A minibinder against a DUF1499 protein from Endozoicomonas

The target is a DUF1499 domain-containing protein from an unclassified Endozoicomonas. Its site consists mostly of loops rich in aromatic residues, with contributions from strand and helix.

Target sequence: MSCPDTPNCVSSQATGDQYIAPLVAPESTSKSNTPEIKQTLIDILSRWPRTEVTSNKNNIITAVISSRWMGFKDDLVLVVNNDESVDVRSSSRTGHYDFGVNRERVEELRGDLTR

Starting minibinder, 66 residues: DKELIKEVASLISFVVSVLNNGPTKESMEEIEKRMNRIHKKAKSASKKLRSLVLQILLSIFQLMFY

Predicted complex (target, then binder):
């Protein structure tokens, strides 16, 4: 999961300004296996406005977030690893600058996961 | 730095006006245009001002477009 060379993408497998830390299972779910963490992530995403989980196969979750205006679509990819870390990419389909929205989205997910 | 602050204040005033009058495609395009211009100017601002301006732009982007 790499990013193109644009400022509207963050990834746990990127370097530099595009890097963002992987998500980690919270201590309350540290005994959980991959399916429980996966379901928790899906439950969180299903509560987000204009967000559709588009795939939920194997250890990979994909979602699309739509803006209310201008037709922006952002893609979110989550890969639940065996060690219960979650690799993540959040990226915009159009435009060049995202004003930090993709990074903020991942941080919001991180916060929701650890609550 | 003073000119950047004035542009940010003008943008905030315009956003308030758009919220009061109701957004249109044209007014939302103008907001995005001004945000991009301010973002470019913010790159050369002091670290403190740049950080503040970028947070303001993120907040406007989330509020108005998402």
């Amino acid at each position: 999961m790499s990013c193109p060379d644009t400022p509207n993408c963050v990834s746990s497998q990127a370097t530099g300004d595009q890097y963002i830390a992987p998500l980690v299972a919270p201590e309350s779910t540290s005994k959980s296996n991959t399916p429980e963490i996966k379901q928790t992530l899906i439950d969180i995403l299903s509560r987000w406005p204009r967000t559709e989980v588009t795939s939920n196969k194997n250890n990979i979750i994909t979602a699309v977030i739509s803006s209310r205006w201008m037709g922006f679509k952002d893609d979110l990819v989550l890969v639940v690893n065996n060690d219960e870390s979650v690799d993540v990419r959040s990226s915009s389909r159009t435009g060049h600058y995202d004003f930090g929205v993709n990074r903020e989205r991942v941080e919001e997910l991180r916060g929701d996961l650890t609550r | 730095d003073k000119e950047l602050i004035k542009e940010v204040a003008s943008l905030i005033s315009f956003v308030v006006s758009v919220l009061n009058n109701g957004p249109t495609k044209e007014s939302m395009e103008e907001i995005e245009k001004r945000m991009n211009r301010i973002h470019k100017k913010a790159k050369s601002a002091s670290k403190k001002l740049r950080s503040l301006v970028l947070q303001i732009l993120l907040s406007i982007f989330q509020l108005m477009f998402y």

The target's loops present R68, W69, M70 and F72 in one stretch and Y97 to G100 in another, and the site also takes in R50, D74 and the helical V101, E104 and R105. The binder meets it with helices 2 and 3, the loop residue P23 and the terminal Y66. All complexes here are modeled, and the binding outcomes drawn from them are predictions, not measurements. Each design is made from the best so far, the incumbent, and compared with it.

1. M28F/L58A scores far below the starting design. In the start, binder M28 on helix 2 rests against target W69, and L58 on helix 3 lies across target G100, V101 and E104. The variant cannot be placed reliably on the target. Alanine may leave a gap, or phenylalanine may fit poorly beside the tryptophan, but the two effects cannot be separated.

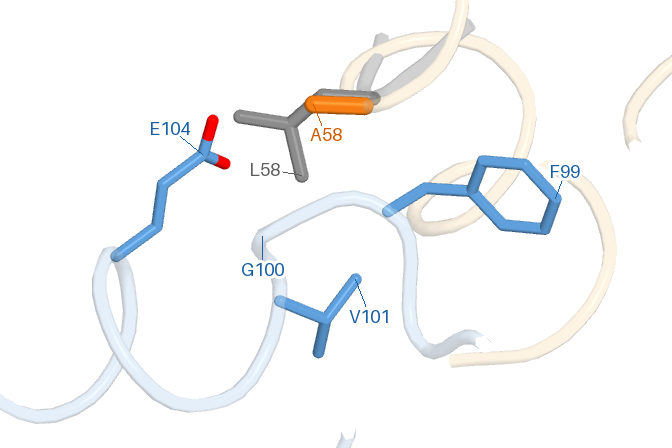
The L58A swap beside target F99, G100, V101 and E104, with the old side chain gray, the new one orange and target residues blue. Only one of the repeated predictions is pictured each time, with dashes for its possible hydrogen bonds; the text counts only contacts that most of the models share.

2. Q62I/Y66A is strongly disfavored by the calculation. Binder Q62 touches target V101, which isoleucine only grazes. Binder Y66 fits against target I65, S67, F72, D74 and V101 and hydrogen-bonds to D74, whereas alanine keeps just a backbone hydrogen bond with target R68. Loss of the tyrosine is a plausible cause, although neither swap is tested alone.

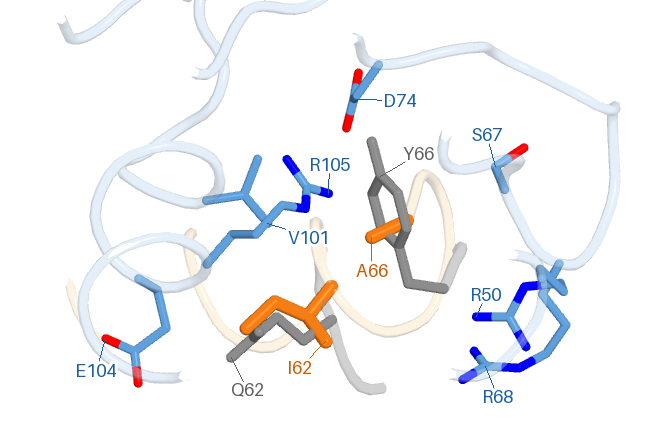
Y66A and Q62I, with target R50, R68, D74 and V101 among the residues drawn.

3. With F65R, the design falls far below the incumbent. Binder F65, at the end of helix 3, lies against target M70 and F72 while its backbone hydrogen-bonds to those of target R68 and W69. No dependable complex emerges for the variant. A charged side chain probably suits these nonpolar neighbors poorly.

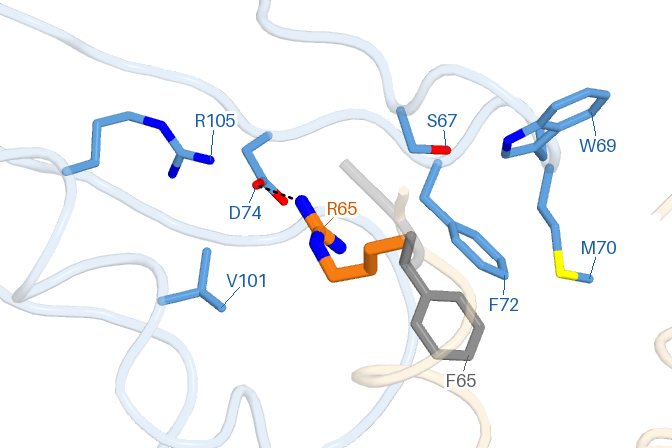
F65R shown with target S67, W69, M70 and F72.

4. P23Y scores far below the incumbent. Binder P23, in the loop before helix 2, sits against target W69, and the variant's position on the target is uncertain. Tyrosine adds bulk and removes proline's restraint on the backbone, but there are no reliable new contacts to show whether either matters.

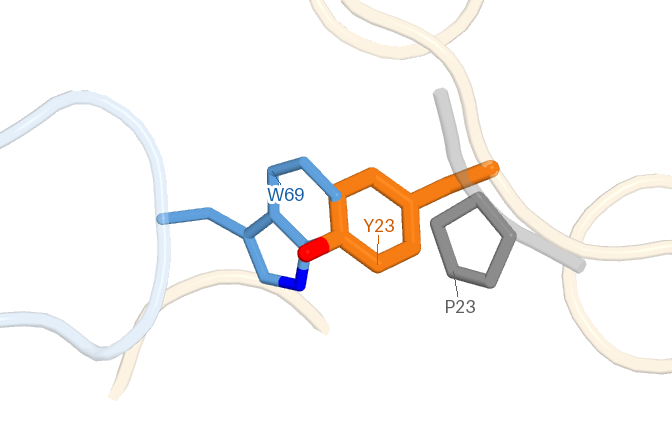
P23Y near target W69, with the variant laid onto the earlier design's pose.

5. E32F/H39F is favored by the calculation and becomes the incumbent. Both swaps lie on helix 2. Binder E32 only brushes target M70 and F72, while F32 settles against both and reaches target H96 and F99. Binder F39 keeps histidine's contact with target Y97 but loses F99. Replacing a charge with a ring that spans both hydrophobic loops is an attractive explanation, though the gain belongs to the pair.

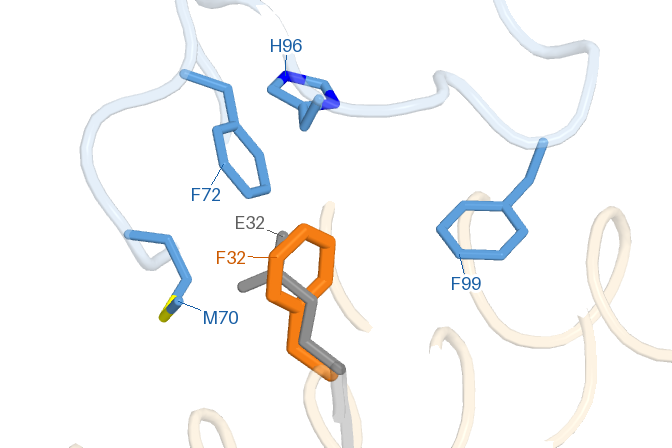
E32F among target M70, F72, H96 and F99.

6. The calculation heavily disfavors Y66E. The binder's terminal tyrosine touches target I65, S66, S67, D74 and V101 and hydrogen-bonds to D74. Glutamate retains the V101 contact and a backbone hydrogen bond to target R50, and it forms a salt bridge with target R105. That ion pair apparently cannot repay the loss of the ring's packing and the bond to D74.

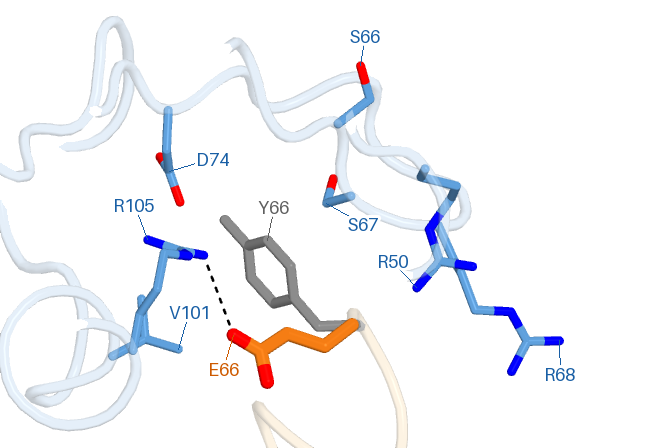
Y66E with target R50, S66, S67, D74, V101 and R105.

7. F39L/F61H scores far below the incumbent. Leucine at binder position 39 keeps target Y97 and adds F99. On helix 3, binder F61 nestles among target F72, D98, F99 and V101, and histidine keeps all but D98. A smaller, more polar ring may be ill suited to this largely nonpolar setting, but the leucine could share the blame.

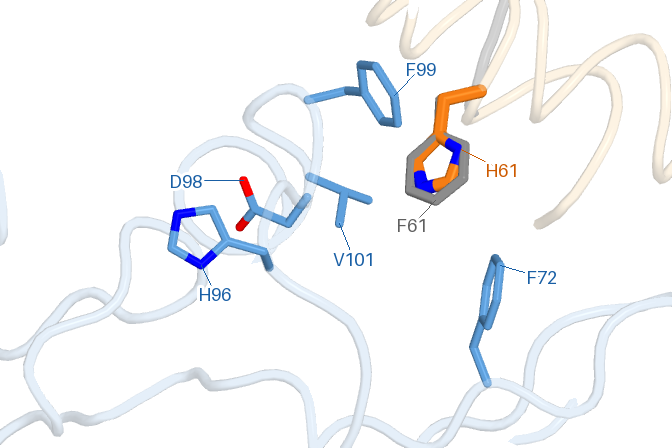
F61H amid target F72, H96, D98, F99 and V101.

8. P23R scores about level with the incumbent and is not carried forward. Arginine lies against target W69 as proline does. Elsewhere, binder K40 and K43 pick up target Y97, while contacts such as that of binder Q62 with target V101 disappear. Proline is thus not essential in the model, and a flexible arginine may fit where a tyrosine ring does not.

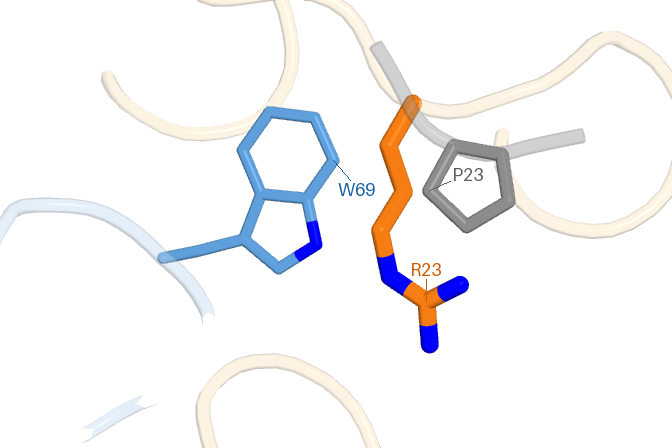
P23R next to target W69.

9. F39R/L58V is strongly disfavored. Binder R39 keeps phenylalanine's contact with target Y97 and also reaches F99. Binder V58 touches only target F99, giving up leucine's hold on G100, V101 and E104. The shorter reach could explain the drop, though this design cannot separate it from the new charge at position 39.

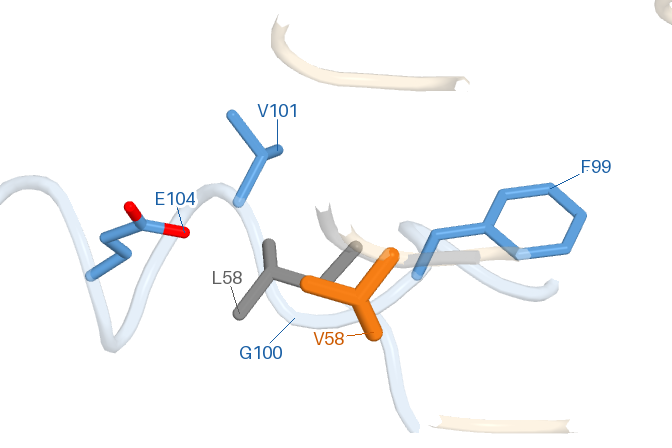
L58V with target F99, G100, V101 and E104.

10. With F32Y/F61W, the design scores far below the incumbent. Binder Y32 stays on target M70 and F72 but loses H96 and F99. Binder W61 keeps target F72, F99 and V101 and hydrogen-bonds to the backbone of D98. Since both phenylalanines originally share target F72 and F99, enlarging them together may disturb a close fit that the new bond does not restore.

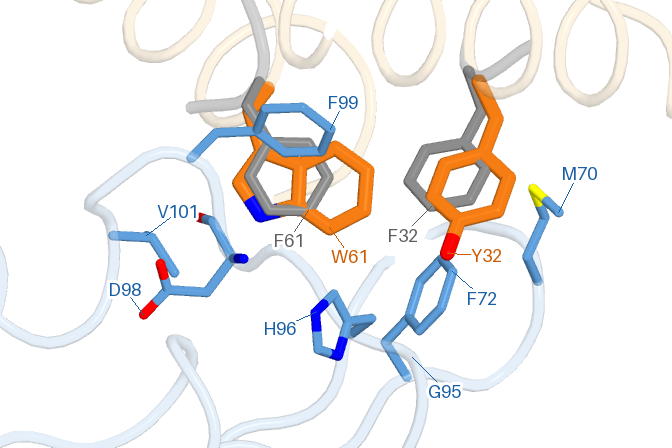
F61W and F32Y with target M70, F72, H96, D98, F99 and V101.

11. M28L is heavily disfavored by the calculation. Leucine touches target W69 just as methionine does, although binder P23 loses its own contact with that ring and other contacts come and go. The branched side chain may alter the seating of the tryptophan, but the contacts do not clearly explain so large a fall.

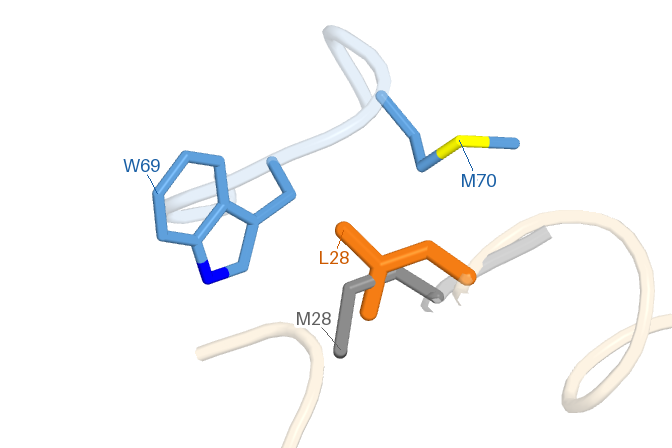
M28L beside target W69 and M70.

12. L57F scores far below the incumbent. Binder L57 on helix 3 leans on target F99, and the variant yields no trustworthy binding arrangement. Both side chains are hydrophobic, so the likelier difficulty is size or shape, either at the interface or between the binder's own helices.

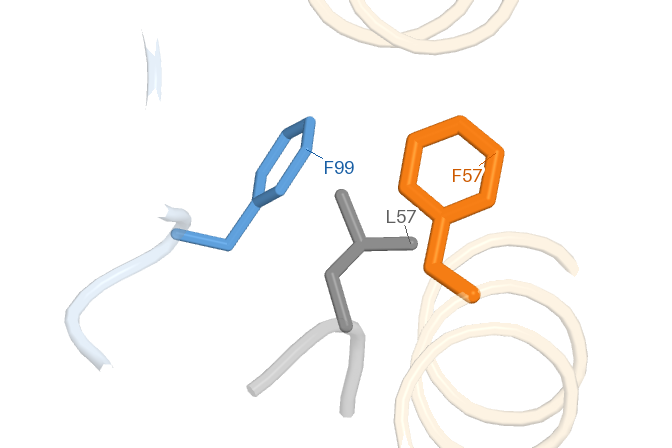
L57F next to target F99.

13. F39M scores above the incumbent and takes its place. Binder F39 touches only target Y97, whereas methionine lies against both Y97 and F99, and binder F32 meanwhile loses target H96. A flexible nonpolar chain plausibly conforms better to the two rings. Merely touching F99 seems insufficient, since F39 does so in design 8 without an overall gain.

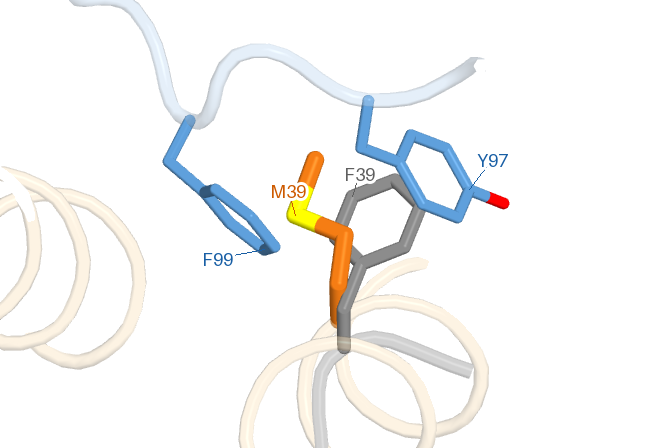
F39M with target Y97 and F99.

14. The calculation strongly disfavors L58V/F65A. In the new incumbent, binder L58 spans target F99, G100, V101 and E104, and binder F65 meets target W69, M70 and F72. With both shortened, the model cannot settle on a complex. Helix 3 presumably loses too much nonpolar surface, though the share of each swap is unknown.

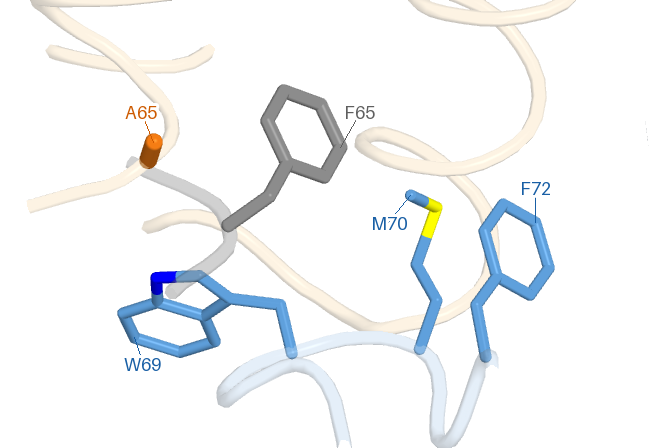
F65A beside target W69, M70 and F72.

15. M39Y/F65A lands far below the incumbent. Binder Y39 keeps target Y97 but loses F99. Binder A65 preserves the backbone hydrogen bond with target R68 and still touches F72, yet no longer reaches W69 or M70. Packing thins on both loops, so either swap may contribute, and the surviving backbone bond does not rescue the design.

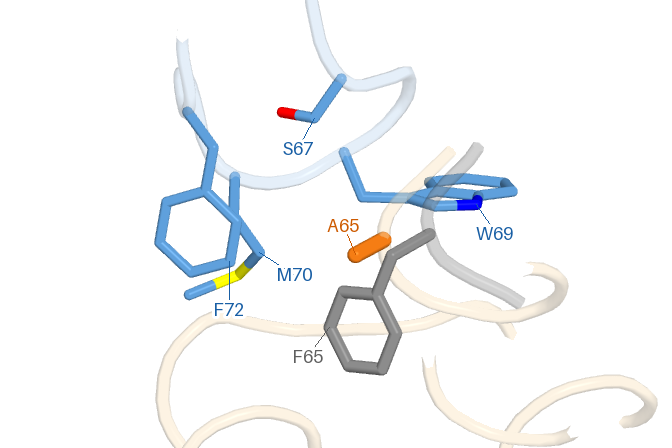
F65A with target S67, W69, M70 and F72.

16. Y66Q is strongly disfavored. Glutamine keeps the backbone hydrogen bond to target R50 and the contact with V101, but loses target I65, S66, S67 and D74. Because neutral glutamine fares badly as glutamate does, the missing phenol ring is a better explanation than charge alone.

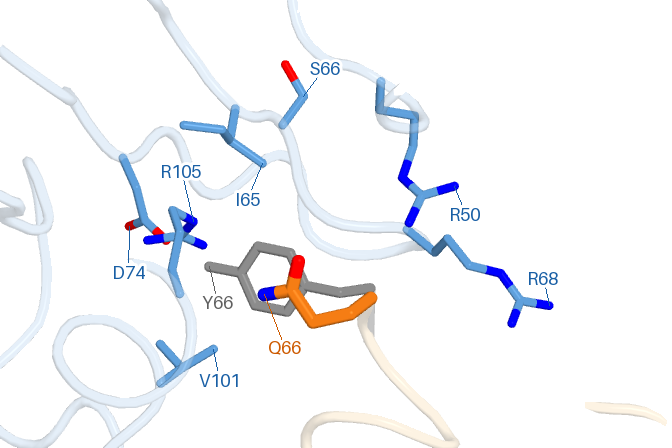
Y66Q with target R50, I65, S66, D74 and V101.

17. L58V on its own scores far below the incumbent. Valine retains target F99 but loses G100, V101 and E104, as in design 9. This swap is therefore enough for a large predicted loss, probably because valine is too short to reach the target's helix. Its lower helix propensity may add to the cost.

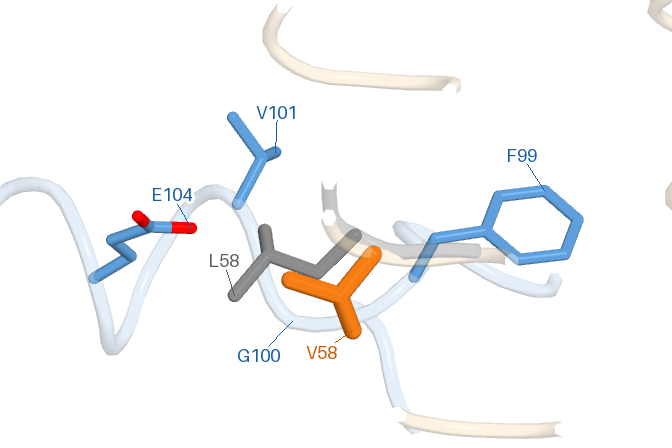
L58V beside target F99, G100, V101 and E104.

The best design overall is design 13, which differs from the start by E32F/H39M. It scores far above the start, and its interface is modeled with confidence.

Final sequence: DKELIKEVASLISFVVSVLNNGPTKESMEEIFKRMNRIMKKAKSASKKLRSLVLQILLSIFQLMFY

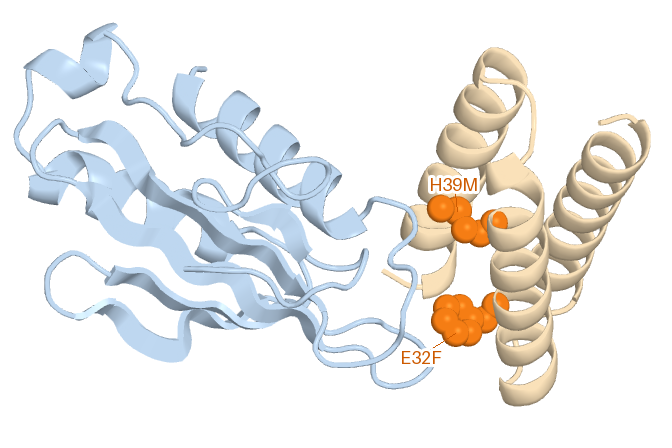
The whole final complex, with the target pale blue, the binder pale orange and the side chains changed by E32F/H39M as orange spheres.

Against this target, the predictions favor closely fitted nonpolar side chains across both aromatic loops. On binder helix 3, they favor leucine at 57 against target F99, leucine at 58 reaching target V101 and E104, and phenylalanine at 65 against target W69, M70 and F72. Binder F61 bridges the loops, though it is only varied alongside other swaps. At binder position 66 they favor tyrosine, which combines broad packing with a hydrogen bond to target D74, while backbone hydrogen bonds tie this end of the binder to target R50 and R68.

On binder helix 2, the calculation prefers methionine at 28 beside target W69 and at 39 against target Y97 and F99. Phenylalanine at 32, favored as part of a pair, covers target M70, F72 and F99. Binder position 23 accepts proline or arginine. The changes predicted to be worth avoiding are shortening L58, putting a charge at 65, trading Y66 for a nonaromatic residue, and adding rings at 23 or 57. Even a swap as mild as M28L is strongly disfavored, which suggests that shape matters here as much as hydrophobicity.